The site on human HMCES, the abasic site processing protein, posed an awkward chemical problem: it was rich in charged and polar side chains, with few hydrophobic ones. A nanobody had to find contacts there worth the cost of displacing water.

Target sequence: CGRTSCHLPRDVLTRACAYQDRRGQQRLPEWRDPDKYCPSYNKSPQSNSPVLLSRLHFEKDADSSERIIAPMRWGLVPSWFKESDPSKLQFNTTNCRSDTVMEKRSFKVPLGKGRRCVVLADGFYEWQRCQGTNQRQPYFIYFPQIKTEKSGSIGAADSPENWEKVWDNWRLLTMAGIFDCWEPPEGGDVLYSYTIITVDSCKGLSDIHHRMPAILDGEEAVSKWLDFGEVSTQEALKLIHPTENITFHAVSSVVNNSRNNTPECLAPV

Starting nanobody: EVQLVESGGRLVRTGGSLRLSCAASGFTFSTYAMGWFRQAPGKEREVVAAISWSGGITWHADFVKGRFTISRDNAKNTVYLQMNSLKPEDTAVYYCAAKSYQFYDSPKEYHYWGQGTQVTVSS

Predicted starting complex, target first:
């Protein structure tokens, strides 16, 4: 998992993240650093994308079921990293395999501090290796959406009203992540960065790619993953598994160039 | 205290019309998507129609499309279901339900539910 779409305007994205706290009160997540949110149909590692995390990470004695939404750098920079430039990190932290998460210090340490986050996206892209050619077929992969008339088709551009209706009710993909906080040695703002946990692909995706992000399917899973105040690391890791509740469609090669940021990136072909 | 109170269910003949209402209180109605669900005896609860928090987006199940229309009046904290061309297979208890901002087709995603109102369609 190395490419996502997260293109919704901030207000639409925020409403899609409405949730209940532990007392059953409906809330919107509170933004941190909203000006760093850069919506795009075509997000790649090292870019900022919004994640959810518990308010307890920022406020002593806060209700750990309350959520903050913040842009973080994709590609976890460990808190112990000593260089001044995160691009000098000698290993890839875009993803974290679930089967070795407790063996890798870059992931085990922040996980032990409760630094769990939910990575938000419209969906993600994967490239299927095509037999008989060296070409790869990109797919856009996402939660099943409520069935509507033709206006429910993703990437269908038959009218502006149809586009707005599809996205205003879009169920965001919610992926399990781990984040860390790095203090640059020369000073400056703390860098928040994340990795996406991966698992073996479910049967439905196995013909496209052998790995998938760990998807948190539903509010109970999302709440438990975020709530490090009430849910231990051991209990949280039980949420990390493949899901079959996923759908996909083929897209054009426009998405291959990460500089392309247009609806064609996720439009069905 | 959150309350959703359905009204308007009664016995009607095939081909008739009926309007259901759901009065909401105890929460900020204008920030909630609303859905109408129905449940016939021995069957699973199923979504009939849904409307976004602003009323700008609606959805109707295929089995009621063209016959039922969901609407809302945020000033009155009320969601409606206009039911036309009723058929015996529309006989069910009808429930309204609320979820913040977005609607889904799964009952599990909705947090507030009414007690239901019985609609019976005779031949």
């Amino acid at each position: 998992c190395g490419r996502t779409s997260c293109h919704l305007p901030r207000d639409v994205l925020t409403r899609a993240c409405a949730y209940q706290d532990r007392r059953g009160q409906q809330r919107l997540p509170e933004w941190r650093d909203p000006d760093k949110y850069c919506p795009s149909y075509n997000k790649s590692p090292q870019s900022n994308s919004p994640v959810l995390l518990s308010r307890l990470h920022f406020e002593k004695d806060a209700d750990s079921s309350e959520r903050i939404i913040a842009p973080m750098r994709w590609g976890l920079v460990p808190s112990w990293f000593k260089e001044s430039d995160p691009s000098k990190l000698q290993f890839n932290t875009t993803n974290c395999r679930s089967d070795t998460v407790m063996e890798k210090r870059s992931f085990k340490v922040p996980l032990g501090k409760g630094r769990r986050c939910v990575v938000l996206a419209d969906g993600f892209y994967e490239w299927q290796r095509c037999q008989g050619t060296n070409q790869r077929q990109p797919y856009f992969i996402y939660f099943p959406q409520i069935k509507t008339e033709k206006s429910g088709s993703i990437g269908a551009a038959d009218s502006p009203e149809n586009w707005e209706k599809v996205w205003d009710n879009w169920r965001l993909l919610t992926m399990a992540g781990i984040f860390d906080c790095w203090e640059p040695p020369e000073g400056g703002d703390v860098l928040y960065s994340y990795t996406i946990i991966t698992v073996d692909s479910c049967k439905g995706l196995s013909d496209i790619h052998h790995r998938m992000p760990a998807i948190l399917d539903g509010e109970e899973a999302v709440s438990k993953w975020l709530d490090f105040g009430e849910v231990s690391t051991q209990e949280a890791l039980k949420l990390i598994h493949p899901t079959e509740n996923i759908t996909f469609h083929a897209v054009s090669s426009v998405v291959n160039n990460s500089r392309n940021n247009t609806p064609e990136c996720l439009a069905p072909v | 205290e959150v309350q959703l109170v359905e009204s308007g269910g009664r016995l009607v003949r095939t081909g008739g019309s009926l309007r259901l209402s759901c009065a909401a209180s105890g929460f900020t109605f204008s920030t909630y998507a609303m859905g109408w669900f129905r449940q016939a005896p021995g069957k699973e609860r199923e979504v009939v129609a849904a409307i976004s928090w602003s009323g700008g987006i609606t959805w109707h199940a295929d089995f009621v499309k063209g016959r039922f229309t969901i609407s809302r009046d945020n000033a009155k904290n009320t969601v409606y279901l206009q039911m036309n061309s009723l058929k015996p297979e529309d006989t069910a208890v009808y429930y309204c339900a609320a979820k913040s901002y977005q609607f889904y087709d799964s009952p599990k995603e909705y947090h507030y539910w009414g007690q239901g109102t019985q609609v019976t369609v005779s031949s």

All structures and binding outcomes here were computed, and none was measured. Numbering is sequential along each chain, with no antibody scheme, and every mutation is in the binder. Each candidate was compared with its parent sequence, the best design up to that point.

The first candidate combined S30Y and H111D. Ser30 in CDR1 had no lasting contact, while His111 in CDR3 lay against target Gln20 and hydrogen-bonded to it. The modelled interaction got much weaker. No reliable binding geometry emerged, so the contacts could not explain the loss, and the parent sequence was kept.

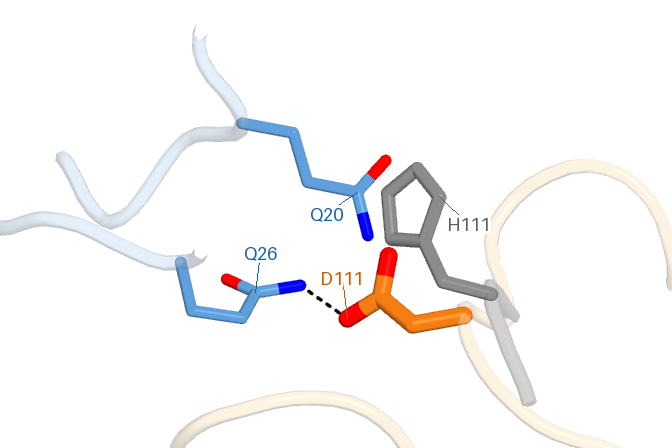
H111D near target Gln20 and Gln26, with the old side chain gray, the new one orange and target residues blue. In every panel, a dashed line is a polar contact in that particular model; the text counts only contacts that most of the models share.

Next came I57R, Q102E and H111N. Ile57 in CDR2 rested on target Lys165 and Asp168, and His111 on Gln20. Gln102 in CDR3 touched target Ala16 and Asn169 and hydrogen-bonded to the Trp170 backbone. The set was predicted to impair binding severely, and the nanobody could not be placed with confidence. Glutamate lacks glutamine's amide donor, which may have mattered, but no mutation was isolated.

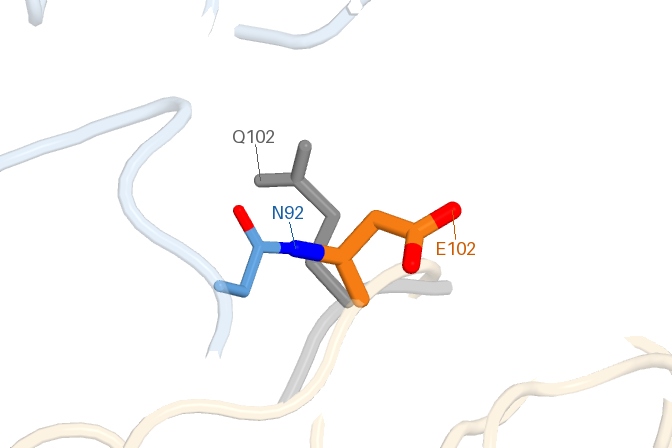
Q102E with target Asn92, the old binder superimposed on the new pose.

I57K and H111D again altered the isoleucine lying on target Lys165 and Asp168 and the histidine bonded to Gln20. In the prediction this pair was probably harmful, and it was dropped. Lys57 formed a salt bridge with target Asp168 and hydrogen-bonded to the Glu164 and Lys165 backbone, while Asp111 touched Gln20 without bonding to it. That lost bond, or the cost of desolvating new charges, may have outweighed the gains.

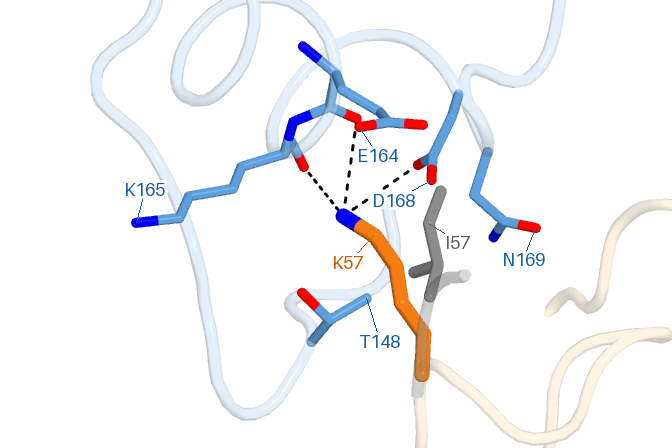
I57K among target Thr148, Glu164, Lys165, Asp168 and Asn169.

S54H replaced a CDR2 serine that had no consistent partner. The modelled interaction got stronger, and this became the parent sequence. His54 hydrogen-bonded to target Asp168, presumably spanning a gap that serine could not. Binder Thr58 also gained a backbone-to-backbone hydrogen bond with target Glu149, and framework His60 bonded to the same residue, so some benefit may have come from the way the loop settled.

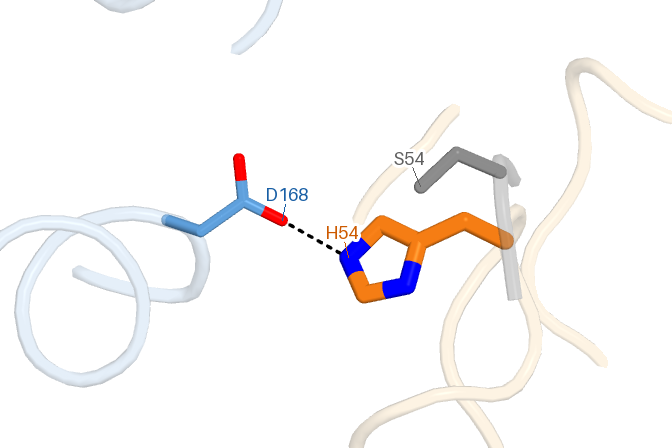
S54H beside target Asp168.

The following candidate carried H54S, Q102L and H111D. These removed the histidine bonded to target Asp168, the glutamine bonded to the Asp168 and Trp170 backbone, and the histidine against Gln20. Predicted binding fell sharply, with no dependable pose to inspect. Leucine cannot make the glutamine's side-chain hydrogen bonds, although the other mutations could also have contributed.

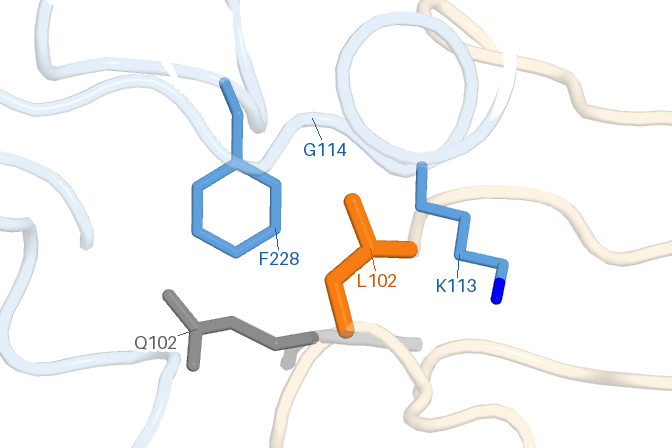
Q102L with target Lys113, Gly114 and Phe228, the old binder overlaid on the new pose.

T28D, W59Y, K99R, Y101F and H111N were then made together. Thr28 in CDR1 and Lys99 in CDR3 had no regular contacts. Trp59 in CDR2 covered target Ile146, Tyr101 in CDR3 met Arg15, Ala18 and Leu28, and His111 met Gln20. The combination was predicted to be slightly helpful, and all five were carried forward.

Asn111 now hydrogen-bonded to target Gln20 and Gln26, a plausible source of the gain because amides both donate and accept, though credit could not be assigned. Tyr59 kept target Ile146, Phe101 kept Arg15 and Leu28, and Arg99 grazed Ala18. Binder Asp28 found no steady partner.

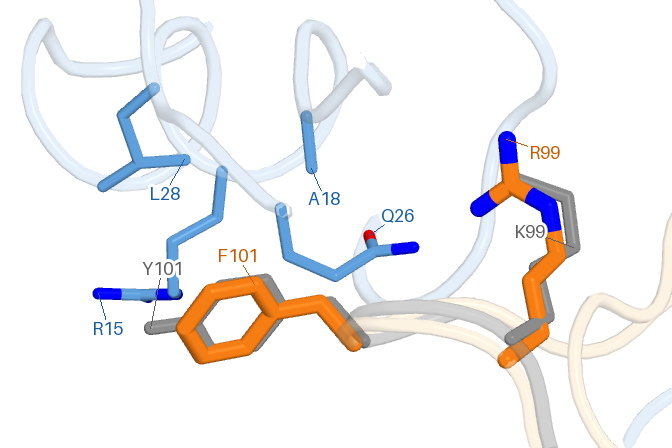
Y101F and K99R with target Arg15, Ala18, Gln26 and Leu28.

G56Y and T58Q lay in CDR2, where the backbones of Gly56 and Thr58 paired with those of target Ser151 and Glu149, respectively. Predicted binding hardly moved, and the parent sequence stood. The backbone pairing survived and Tyr56 reached target Ile154 and Lys165, but the threonine's additional bond to Glu149 disappeared, as did the hydrogen bonds of binder Asn111. Gains and losses apparently cancelled.

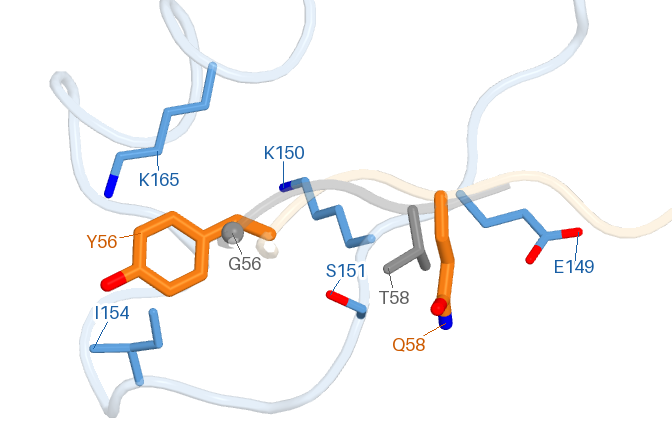
T58Q and G56Y alongside target Glu149, Lys150, Ser151, Ile154 and Lys165.

In CDR3, R99H and F101Y changed the arginine brushing target Ala18 and the phenylalanine against Arg15 and Leu28. A slightly weaker modelled interaction resulted. Tyr101 kept the same partners, but His99 had no persistent contact, and binder Asn111 lost its hydrogen bond to target Gln20. Those small losses may have accounted for the difference.

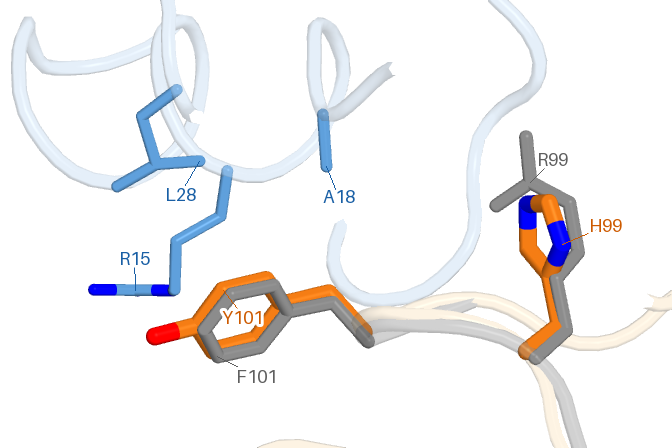
F101Y and R99H near target Arg15, Ala18 and Leu28.

Another candidate paired G55L with Y104D. The backbone of Gly55 in CDR2 hydrogen-bonded to target Ser151, and Tyr104 in CDR3 leaned on target Arg171. This was predicted to be very harmful. The pose shifted, putting Leu55 against target Glu164 and Asp168, and Asp104 against Ile146, while binder Gly56 and His60 lost their bonds to Ser151 and Glu149. The loop may have needed glycine's conformational freedom, or the arginine may have favored an aromatic face over a short carboxylate.

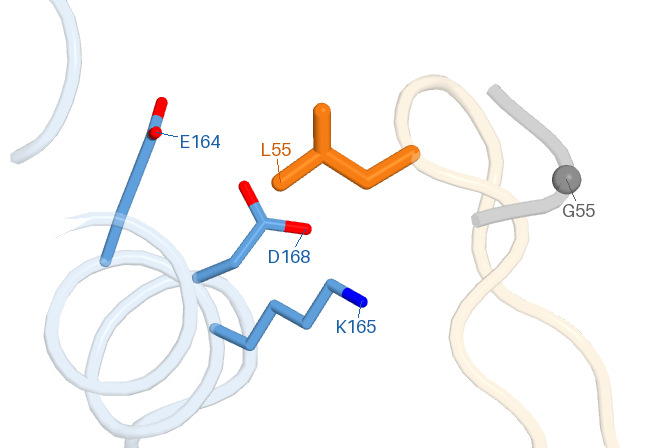
G55L with target Glu164, Lys165 and Asp168, the old binder superimposed on the new pose.

F101Y and F103W enlarged two CDR3 rings. Phe101 touched target Arg15 and Leu28, while Phe103 nestled among Ile146, Thr148 and Asn169, its backbone bonded to that asparagine. The modelled interaction became far weaker. Tyr101 retained its partners, but Trp103 lost target Thr148, and CDR2 lost hydrogen bonds from Gly56 to target Ser151 and from Thr58 to Glu149. The bulkier indole may have fitted poorly and disturbed the adjacent loop, though it was not tested alone.

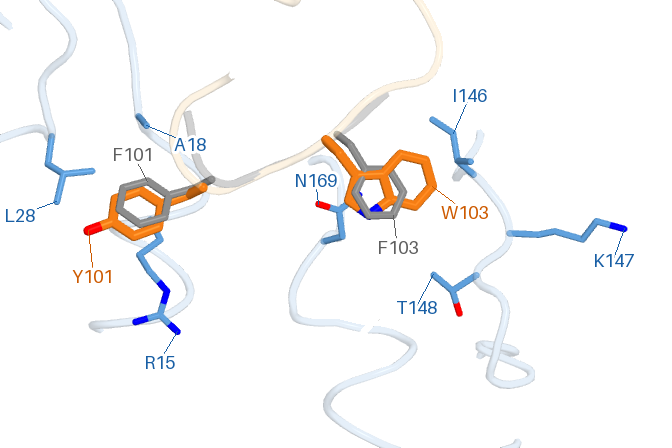
F103W and F101Y with target Arg15, Leu28, Ile146, Thr148, Asn169 and their neighbors.

H54E was then tried with F101Y. In this parent sequence His54 no longer held a steady contact, and Phe101 still lay on target Arg15 and Leu28. The pair was predicted to improve binding and was adopted. The contacts did not explain why: Tyr101 touched the same residues, and Glu54 sat near target Asp168, where like charges would ordinarily repel.

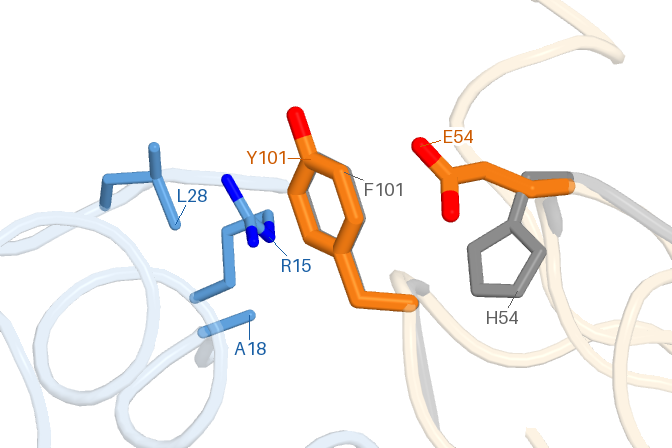
F101Y and H54E, drawn with target Arg15, Ala18 and Leu28.

From there, E54H and D105E replaced the glutamate near target Asp168 and lengthened a CDR3 aspartate that rested on Ile146. The mutations were predicted to be harmless but offered no gain, and were not kept. His54 only skimmed target Asp168, and Glu105 stayed on Ile146, suggesting room for an extra methylene.

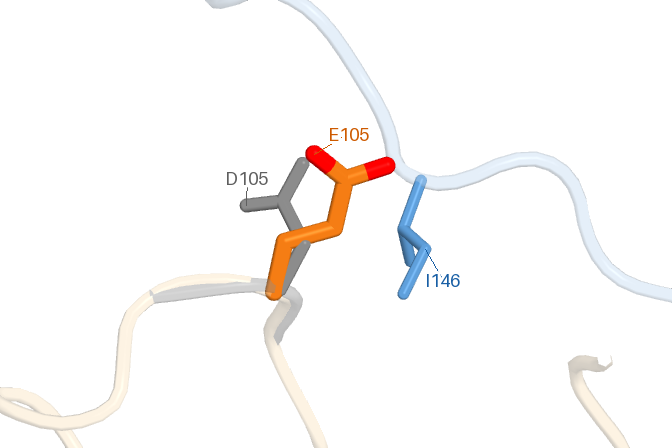
D105E beside target Ile146.

E54R alone reversed the charge next to target Asp168. The modelled interaction was essentially unchanged, so the parent sequence remained. Arg54 made only glancing contact with target Glu161 and Glu164. Since opposite charges fared alike, the position was probably exposed enough for water to screen either one.

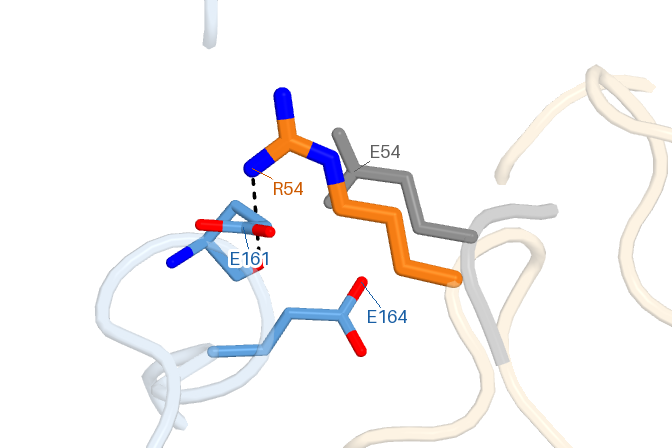
E54R with target Glu161 and Glu164.

S106R put a long cation in place of a CDR3 serine with no stable contact. It made no appreciable difference to predicted binding and was left behind. Arg106 formed a salt bridge with target Asp217 but also approached the positive Arg171, and the backbones of binder Gly55 and His60 lost hydrogen bonds. These costs plausibly offset the new ion pair.

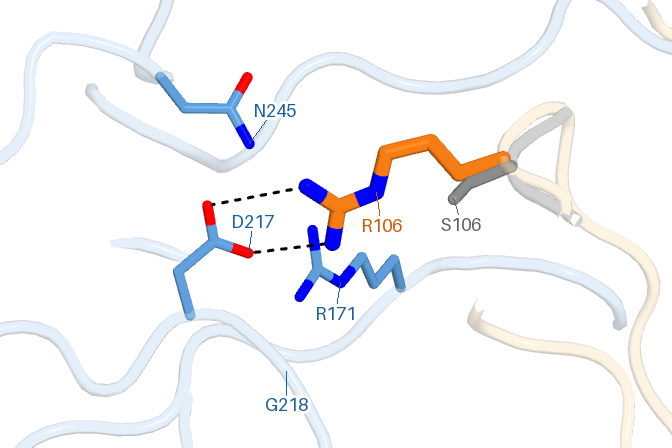
S106R among target Arg171, Asp217, Gly218 and Asn245.

S30T and E54H changed the unengaged CDR1 serine and the glutamate near target Asp168. Together they were predicted to impair binding slightly. Thr30 found no lasting partner, and His54 scarcely reached Asp168. Target Gln26 traded its hydrogen bond with binder Asn111 for one with Ser100, which left the small decline without a clear cause.

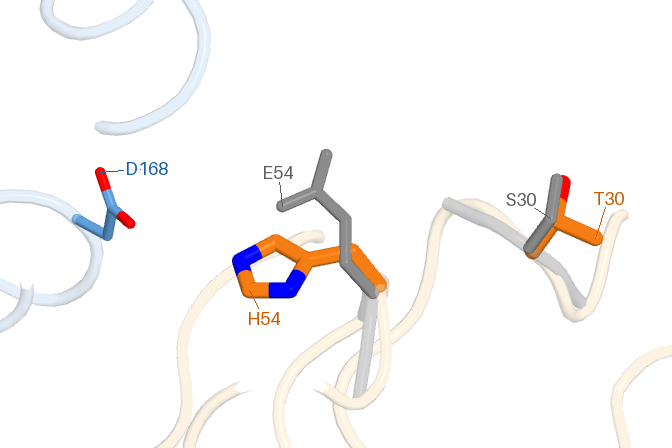
E54H and S30T, shown with target Asp168.

The best design was therefore the one produced by H54E and F101Y. Relative to the start it carried T28D, S54E, W59Y, K99R and H111N, with position 101 restored to tyrosine. Its predicted binding was far stronger than the starting nanobody's, and its interface was modelled with confidence.

Final sequence: EVQLVESGGRLVRTGGSLRLSCAASGFDFSTYAMGWFRQAPGKEREVVAAISWEGGITYHADFVKGRFTISRDNAKNTVYLQMNSLKPEDTAVYYCAARSYQFYDSPKEYNYWGQGTQVTVSS

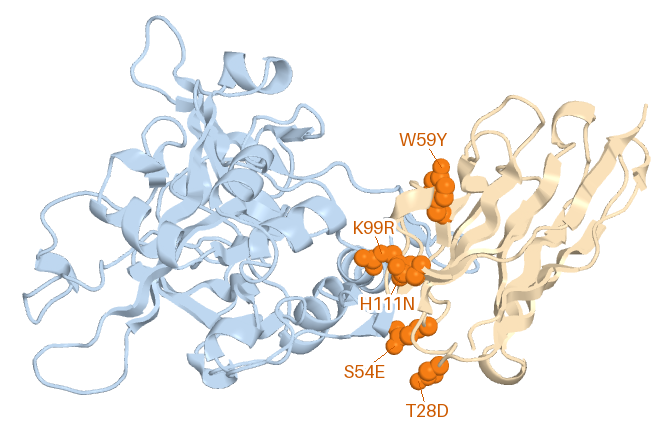
The final complex, with the target pale blue, the binder pale orange and side chains that differ from the start as orange spheres.

Overall, the predictions favored a CDR3 that laid aromatic rings on the target: Tyr101 or phenylalanine on Arg15 and Leu28, Phe103 on Ile146, Thr148 and Asn169, and Tyr104 on Arg171. They also favored neutral amides, with binder Gln102 bonding to the target backbone at Asp168 and Trp170, and Asn111 to target Gln20 and Gln26. In CDR2, the preferred models kept Trp53 on target Arg15, Ile57 on Lys165 and an aromatic residue at 59 on Ile146. Binder Gly55, Gly56, Thr58 and framework His60 hydrogen-bonded along target Glu149 and Ser151, largely through backbone. Position 54 accepted glutamate, arginine or histidine.

The predictions disfavored candidates that replaced binder Gln102, put aspartate at 104 or 111, or enlarged Gly55 or Phe103, although each of these came with other mutations. Added salt bridges brought no predicted net gain, so the better prospect lay in preserving the ring packing and backbone hydrogen bonds.